# Reading a minibinder interface on a DUF86 protein

The target is a DUF86 domain-containing protein from Aquibium, possibly just one domain of it.

Target sequence: MSSTKSPVVRLLHIRHDIEAMIASVDGMADQEIVASHIHRRALERSIEIVSEAAKALPDWLRETEPKIPWKDIIGIGNLLRHEYYRIDDTTMLSILRIHLPTLLDAVGRMERRVPGTSA

Starting minibinder, 77 residues: SEELKEKGYKAMRDLAKENPNALSAAYLPLSGSKADSPEAEKAKKAQEVFKKALEMLLKGDPKALEWLKEKIKELEQ

Predicted complex (target, then binder):
């Protein structure tokens, strides 16, 4: 039901979640971030939310950003829910410093491709 | 040292945007992937490369970016 409705809403949820996550570590040193159990759990939850929203996007829309590893993004949500997977320090920083900014840029491009997206 | 880390993260983001295998590797373990598929092997190698490069950057190793660039060339084969 929800998977074919409003891709605008799905993209906005992804963007909002990424922006919140990036803002939550603004001004923190890398060592402070990886020492924070609260930020680690927040990132793990954030990835689950992004994963579900990305899964709900139409195939054609994900195909407009083929360099984004959609299968990995969607798959990690399953891993986090089922395996009690915990993101280690290096992965946490890689996601926060490299992946999330890159995905945010792609989401912005995708939003411009969907009619009715508010800027 | 903080300047080196910031330059390193920017360089890694730029490399990830240009190289799909590098972006996949910087991101996440492969979920549901076939263990022996060529795609899974390439992704695992790229993930190890990015993880090591990031560890080098965090230790302040000035060779991290040069090492990463060499390894990315190998992955693009």
């Amino acid at each position: 039901m929800s998977s074919t409705k409003s891709p605008v809403v799905r993209l906005l949820h992804i963007r909002h979640d990424i922006e919140a996550m990036i803002a939550s570590v603004d001004g923190m040193a890398d060592q402070e971030i990886v020492a924070s159990h609260i930020h680690r759990r927040a990132l793990e939850r954030s990835i689950e939310i992004v994963s579900e929203a990305a899964k709900a996007l139409p195939d054609w829309l994900r195909e407009t950003e083929p360099k984004i590893p959609w299968k990995d993004i969607i798959g990690i949500g399953n891993l986090l829910r089922h395996e009690y997977y915990r993101i280690d320090d290096t992965t946490m920083l890689s996601i926060l410093r490299i992946h999330l900014p890159t995905l945010l840029d792609a989401v912005g491009r995708m939003e411009r491709r969907v009619p009715g997206t508010s800027a | 040292s903080e300047e080196l880390k910031e330059k390193g993260y920017k360089a890694m983001r730029d490399l990830a945007k240009e190289n799909p295998n590098a972006l996949s590797a910087a991101y996440l373990p492969l979920s549901g992937s076939k263990a022996d598929s060529p795609e899974a092997e390439k992704a695992k190698k790229a993930q190890e490369v990015f993880k090591k490069a990031l560890e080098m950057l965090l230790k302040g190793d000035p060779k991290a970016l040069e090492w990463l660039k060499e390894k990315i060339k190998e992955l693009e084969q």

Structures and outcomes here are all computed rather than measured, with each effect judged by comparing predicted interfaces.

The binder meets a mostly helical surface with three helices of its own. On helix 1, Tyr9 and Arg13 hydrogen-bond to the target's Asp30 and Arg97 backbone, respectively, and join Met12 around the target's Ile98. On helix 2, Leu23 and Tyr27 flank the target's Pro69. On helix 3, Leu54 and Leu58 lie against the target's Thr90, Leu93 and Ser94. Each design below makes substitutions in the running best and is compared with it.

1. What does P20Y do on helix 2? It is strongly disfavored by the calculation. The binder's Pro20 rests against the target's Lys67, and with tyrosine there the binder cannot be placed reliably. The large ring may not fit, or the helix may miss proline's rigidity. The starting design stays.

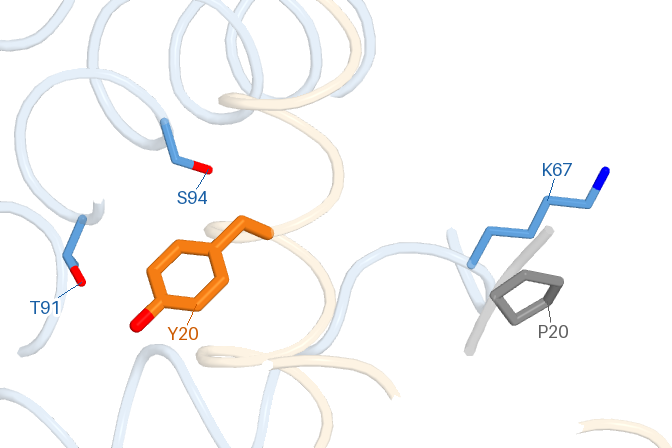
P20Y near the target's Lys67, Thr91 and Ser94, with the old side chain gray, the new one orange and target residues blue. These views use one predicted model apiece and draw its polar contacts as dashes; the text goes by what most predictions agree on, which may be fewer bonds.

2. How do R13S on helix 1 and A26E on helix 2 fare together? They come out behind in the prediction, with no dependable pose, and are dropped. Serine is probably too short to replace Arg13, which reaches the target's Arg97 backbone and lies along Ile98 and Pro101. Glutamate also adds a charge where Ala26 only grazes the target's Ser94. Either could be responsible.

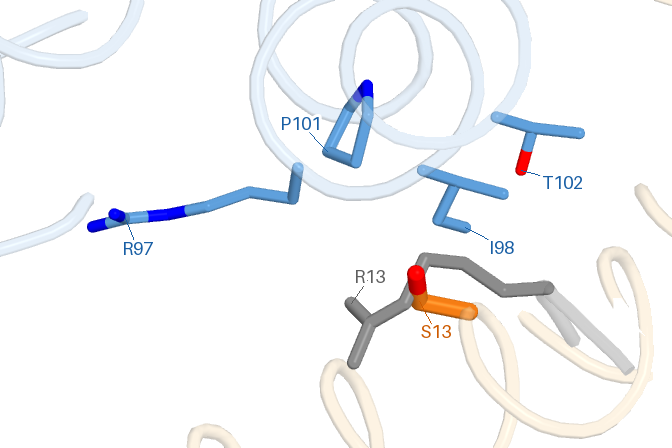
R13S beside the target's Arg97, Ile98, Pro101 and Thr102.

3. What about Y9R, L28A and L54F, spread across helix 1, a loop and helix 3? The prediction puts this design far behind, so it is set aside. Before the change, Tyr9 bonds to the target's Asp30 and covers Arg97 and Ile98, Leu28 brushes Asp72, and Leu54 leans on Thr90 and Ser94. Afterward the placement is uncertain. Arginine beside the target's Arg97 could be repelled, and phenylalanine could crowd helix 3.

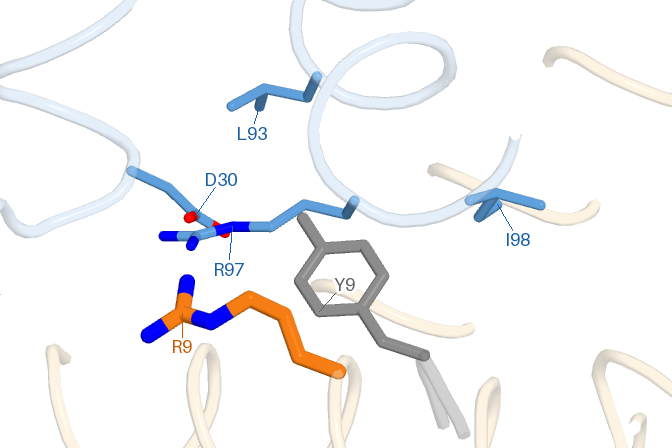
Y9R among the target's Asp30, Leu93, Arg97 and Ile98.

4. And L28A by itself? The calculation favors it, and it becomes the running best. Leu28 makes only a glancing contact with the target's Asp72, and Ala28 makes no consistent one, so contacts do not explain the gain. The result does suggest that the trouble in design 3 lies with Y9R, L54F or both.

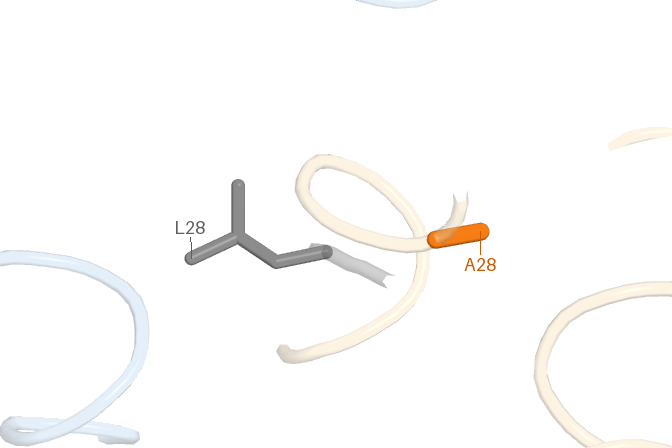
L28A, with no target residue close enough to be drawn.

5. What happens with Y27L on helix 2 and E55L on helix 3? The pair is disfavored by the calculation and is not kept. Tyr27 spreads over the target's Pro69, Asp72, Ile73 and Ile76 and hydrogen-bonds to His99, while Glu55 only skims Thr90. The variant has no trustworthy pose. Losing the ring and its hydroxyl seems the likelier cost, though the substitutions are not separated.

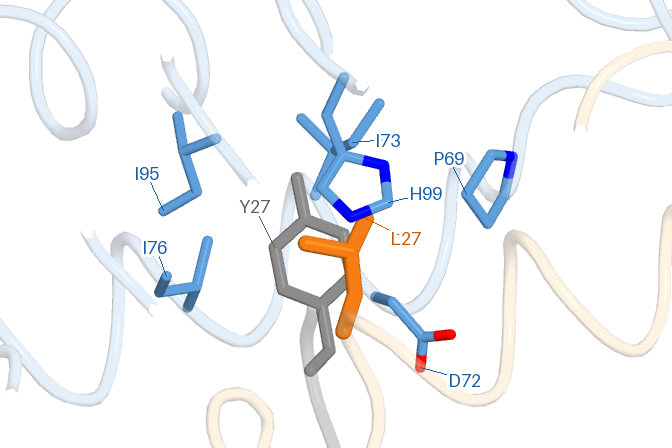
Y27L facing the target's Pro69, Asp72, Ile73, Ile76 and His99.

6. Where do R13Y and L23I leave the binder? Far behind in the prediction, and neither is carried forward. Tyrosine would struggle to mimic the bond from Arg13 to the target's Arg97 backbone. Isoleucine branches closer to the main chain than Leu23, which may spoil the fit against the target's Ile68, Pro69, His99 and Thr102. With the pose unresolved, both explanations are inferences.

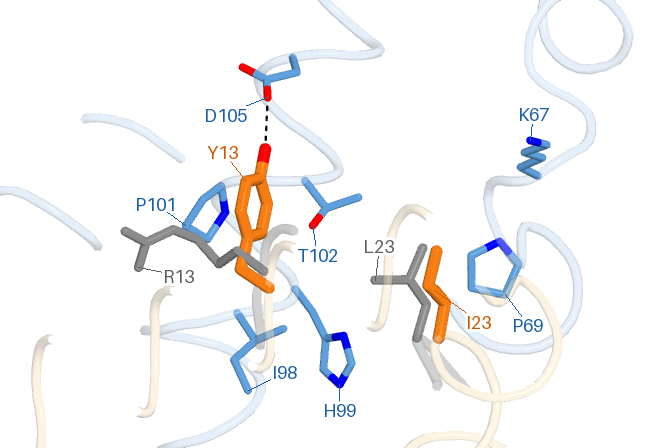
L23I and R13Y near the target's Lys67, Pro69, Ile98, His99 and Pro101.

7. What comes of L23N and Y27W on helix 2, with A35E in the following loop? This design is strongly favored by the calculation and becomes the running best. Asn23 keeps leucine's contact with the target's Pro69, gives up Ile68 and Thr102, and adds hydrogen bonds to the Lys67 backbone and His99. Trp27 loses tyrosine's bond to the target's His99 and its contact with Pro69, but extends to Ile47, Ile95 and Leu100. The binder's Ala26 also meets that Ile95, while position 35 has no lasting target contact before or after. Plausibly the larger ring fills a hydrophobic pocket while asparagine takes over the hydrogen bonding, but no substitution can be credited alone.

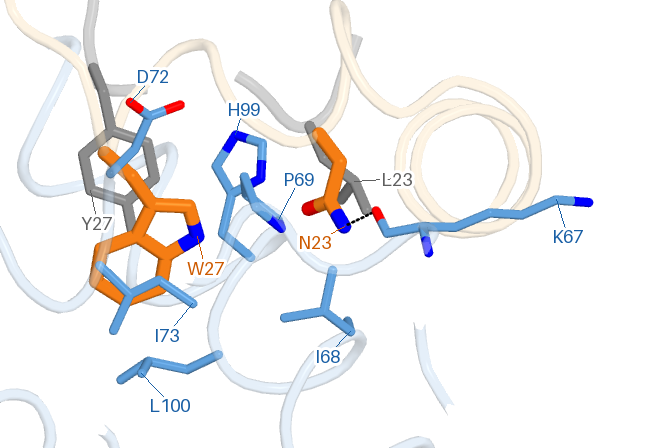
Y27W and L23N with the target's Lys67, Pro69, Asp72, Ile73, His99 and Leu100.

8. What is the effect of Y9V on helix 1? It comes out far behind in the prediction and is discarded. Val9 still touches the target's Arg97, but loses tyrosine's hydrogen bond to Asp30 and its packing against Asp30 and Ile98. A new contact between the binder's Glu55 and the target's Thr90 does not compensate. This position appears to value both the ring and its polar tip.

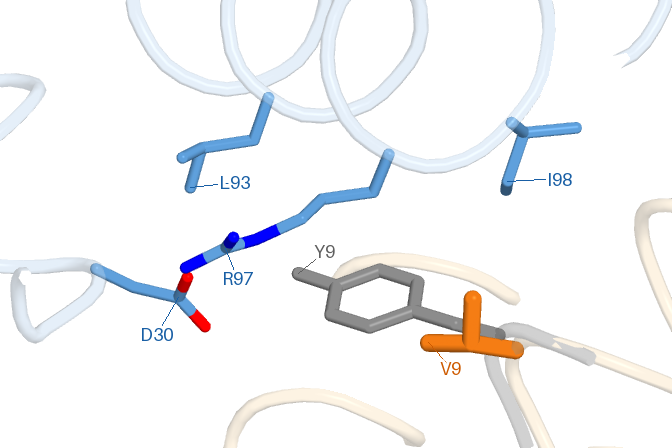
Y9V beside the target's Asp30, Leu93, Arg97 and Ile98.

9. How does the binder respond to A16K on helix 1 and P29V in the loop? The calculation disfavors them heavily, leaving the running best unchanged. Ala16 sits just within reach of the target's Ile98 and Thr102, and Pro29 rests on Tyr85. No convincing pose emerges for the variant. A long, charged lysine may not fit that gap, and valine may loosen the loop.

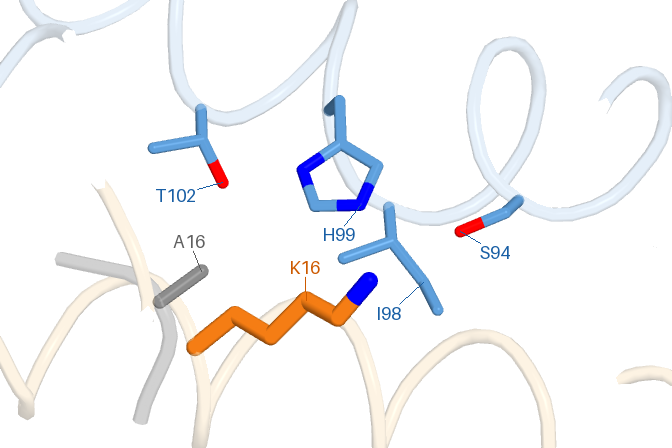
A16K near the target's Ser94, Ile98, His99 and Thr102.

10. What follows from K5I and E18S on helix 1, plus K51P on helix 3? The design comes out behind in the prediction and is passed over. Salt bridges from Lys5 to the target's Asp30 and from Glu18 to its Lys67 give way to faint contacts. Pro51 sits closer against the target's Thr90 than lysine does, but proline tends to disrupt helices. The cost could lie in lost charge pairing, the proline or both.

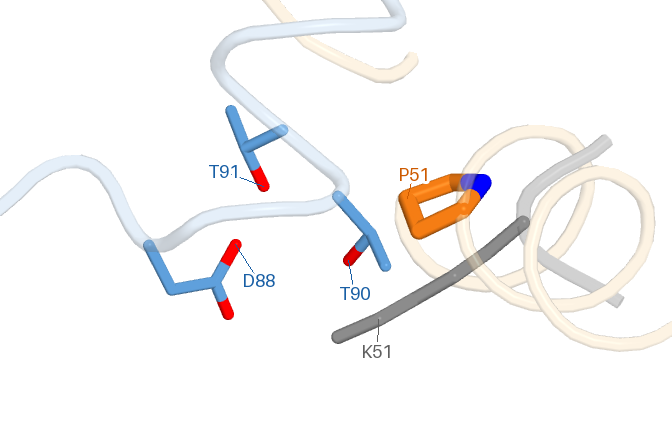
K51P next to the target's Asp88, Thr90 and Thr91.

11. What does A16W do alone? The calculation disfavors it by a wide margin, and alanine stays. The light contact of Ala16 with the target's Ile98 and Thr102 is replaced by an interface that cannot be modelled with confidence. The gap is probably too small for tryptophan, which fits the suspicion about lysine in design 9.

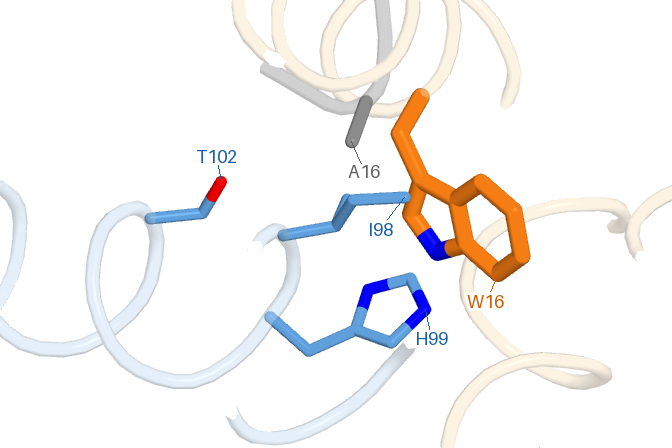
A16W against the target's Ile98, His99 and Thr102.

12. How does R13K fare alongside E55P? Together they fall far behind in the prediction, without a reliable placement, and are rejected. Lysine keeps the charge of Arg13 but lacks the flat guanidinium group, which may matter for bonding to the target's Arg97 backbone. Glu55 has little contact to lose at the target's Thr90, yet proline could kink helix 3, so lysine cannot be singled out.

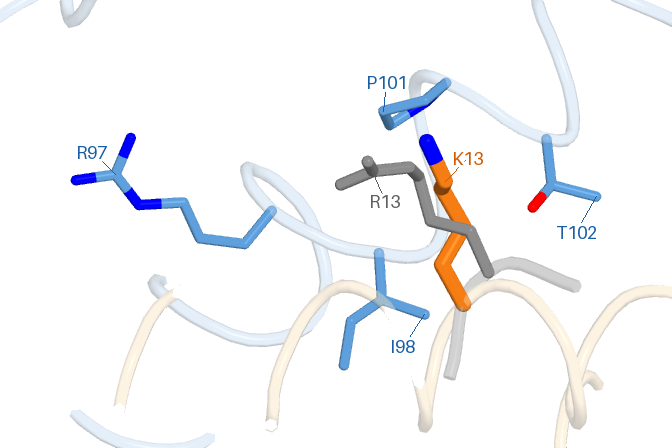
R13K near the target's Arg97, Ile98, Pro101 and Thr102.

13. And R13K combined with A26Q and W27K? This set is strongly disfavored by the calculation, and the running best stands. Besides altering Arg13, it enlarges Ala26, which lies against the target's Ile95 and His99. It also puts a charge where Trp27 nestles among the target's Ile47, Ile73, Ile76 and Leu100. The pose becomes uncertain, and lysine is probably a poor match for so oily a pocket.

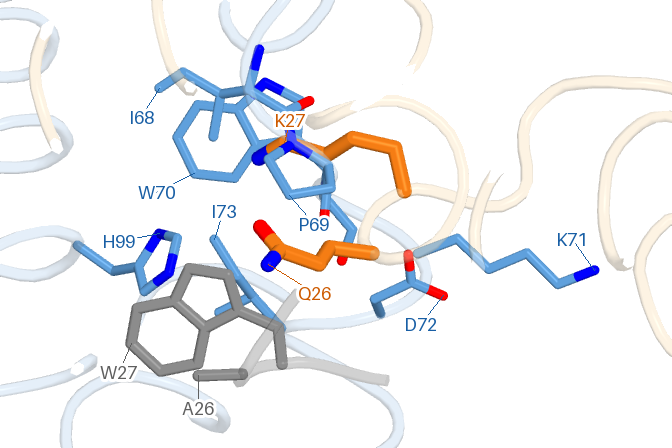
W27K and A26Q near the target's Pro69, Asp72, Ile73 and His99.

14. What does the charge reversal E55K bring to helix 3? It comes out behind in the prediction and is not adopted. The slight contact of Glu55 with the target's Thr90 disappears. Elsewhere, the binder's Lys17 gains the target's Thr102, while Trp27 loses the target's Ile47. The binder may be shifting a little, but these contacts offer no clear explanation.

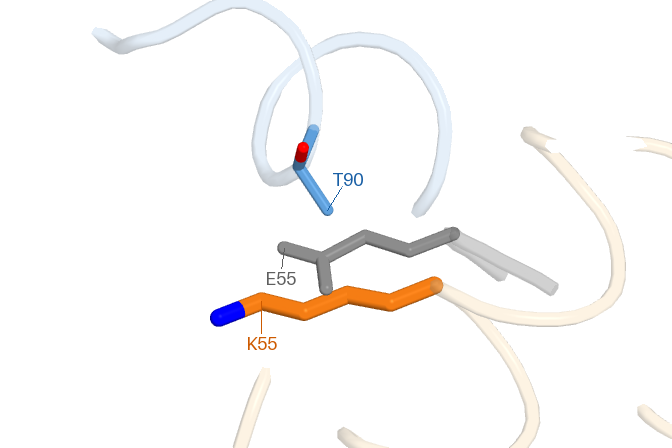
E55K beside the target's Thr90.

15. How do K5A and A16V work out on helix 1? The calculation favors the pair, making this the running best. Val16 settles against the target's Ile98 and Thr102, which alanine only brushes, while Ala5 gives up the salt bridge to the target's Asp30. The binder's Ser24 trades contact with the target's Pro69 for a hydrogen bond to Asp72, and Leu58 picks up Thr90. Valine plausibly fills a gap too tight for lysine or tryptophan, although it is never tested alone.

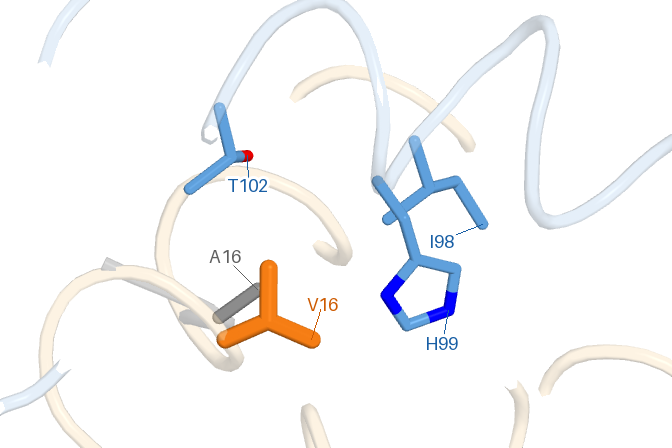
A16V with the target's Ile98, His99 and Thr102.

16. What does L58M do on helix 3? It lands far behind in the prediction, so leucine stays. Met58 keeps the contact with the target's Leu93, loses Thr90 and forms a backbone hydrogen bond to Gln31. The binder also gains a salt bridge from Lys17 to the target's Asp105 and a contact from Trp27 to the target's Pro69. These changes do not account for so large a drop, though branched leucine may suit the surface better than flexible methionine.

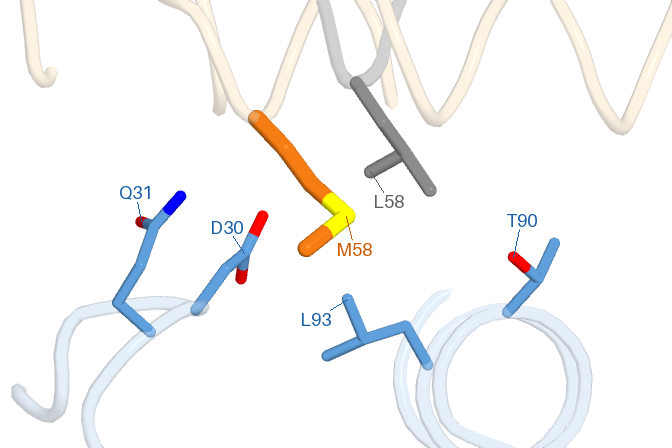
L58M among the target's Asp30, Gln31, Thr90 and Leu93.

The best design overall is design 15, carrying K5A, A16V, L23N, Y27W, L28A and A35E. It comes out far ahead of the start in the prediction, with a confidently modelled interface.

Final sequence: SEELAEKGYKAMRDLVKENPNANSAAWAPLSGSKEDSPEAEKAKKAQEVFKKALEMLLKGDPKALEWLKEKIKELEQ

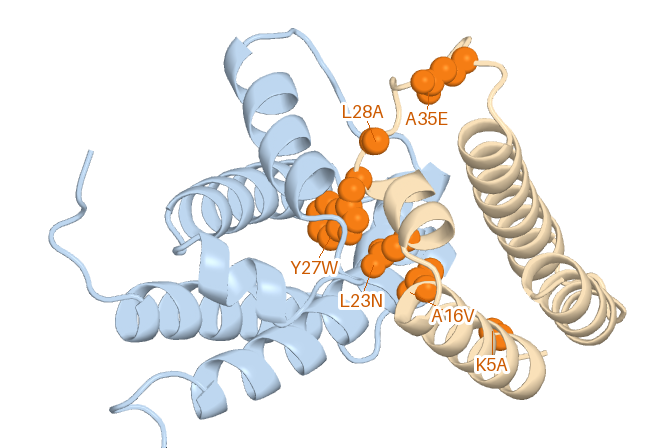
The final complex, with the target pale blue, the binder pale orange and side chains that differ from the start as orange spheres.

So what does this target want? On helix 2, the predictions favor a large aromatic at binder position 27, with tryptophan reaching the target's Ile47, Ile73, Ile76, Ile95 and Leu100. They favor it in partnership with Asn23, which hydrogen-bonds to the target's His99. On helix 1, they favor Tyr9 bonding to the target's Asp30 and a compact hydrophobic residue such as Val16 against Ile98 and Thr102. Arg13, bonded to the target's Arg97 backbone, looks worth keeping, though it is only ever replaced alongside other substitutions. The predictions also prefer Pro20, Ala28, Glu55 and Leu58 to the alternatives tried, while the salt bridge from Lys5 appears dispensable.

The clearest things to avoid, going by the calculation, are great bulk at binder positions 16 and 20, a small side chain at 9 and methionine at 58. Designs that replace the aromatic at 27 with leucine or lysine, or put proline in helix 3, also come out behind, although always in combination with other changes.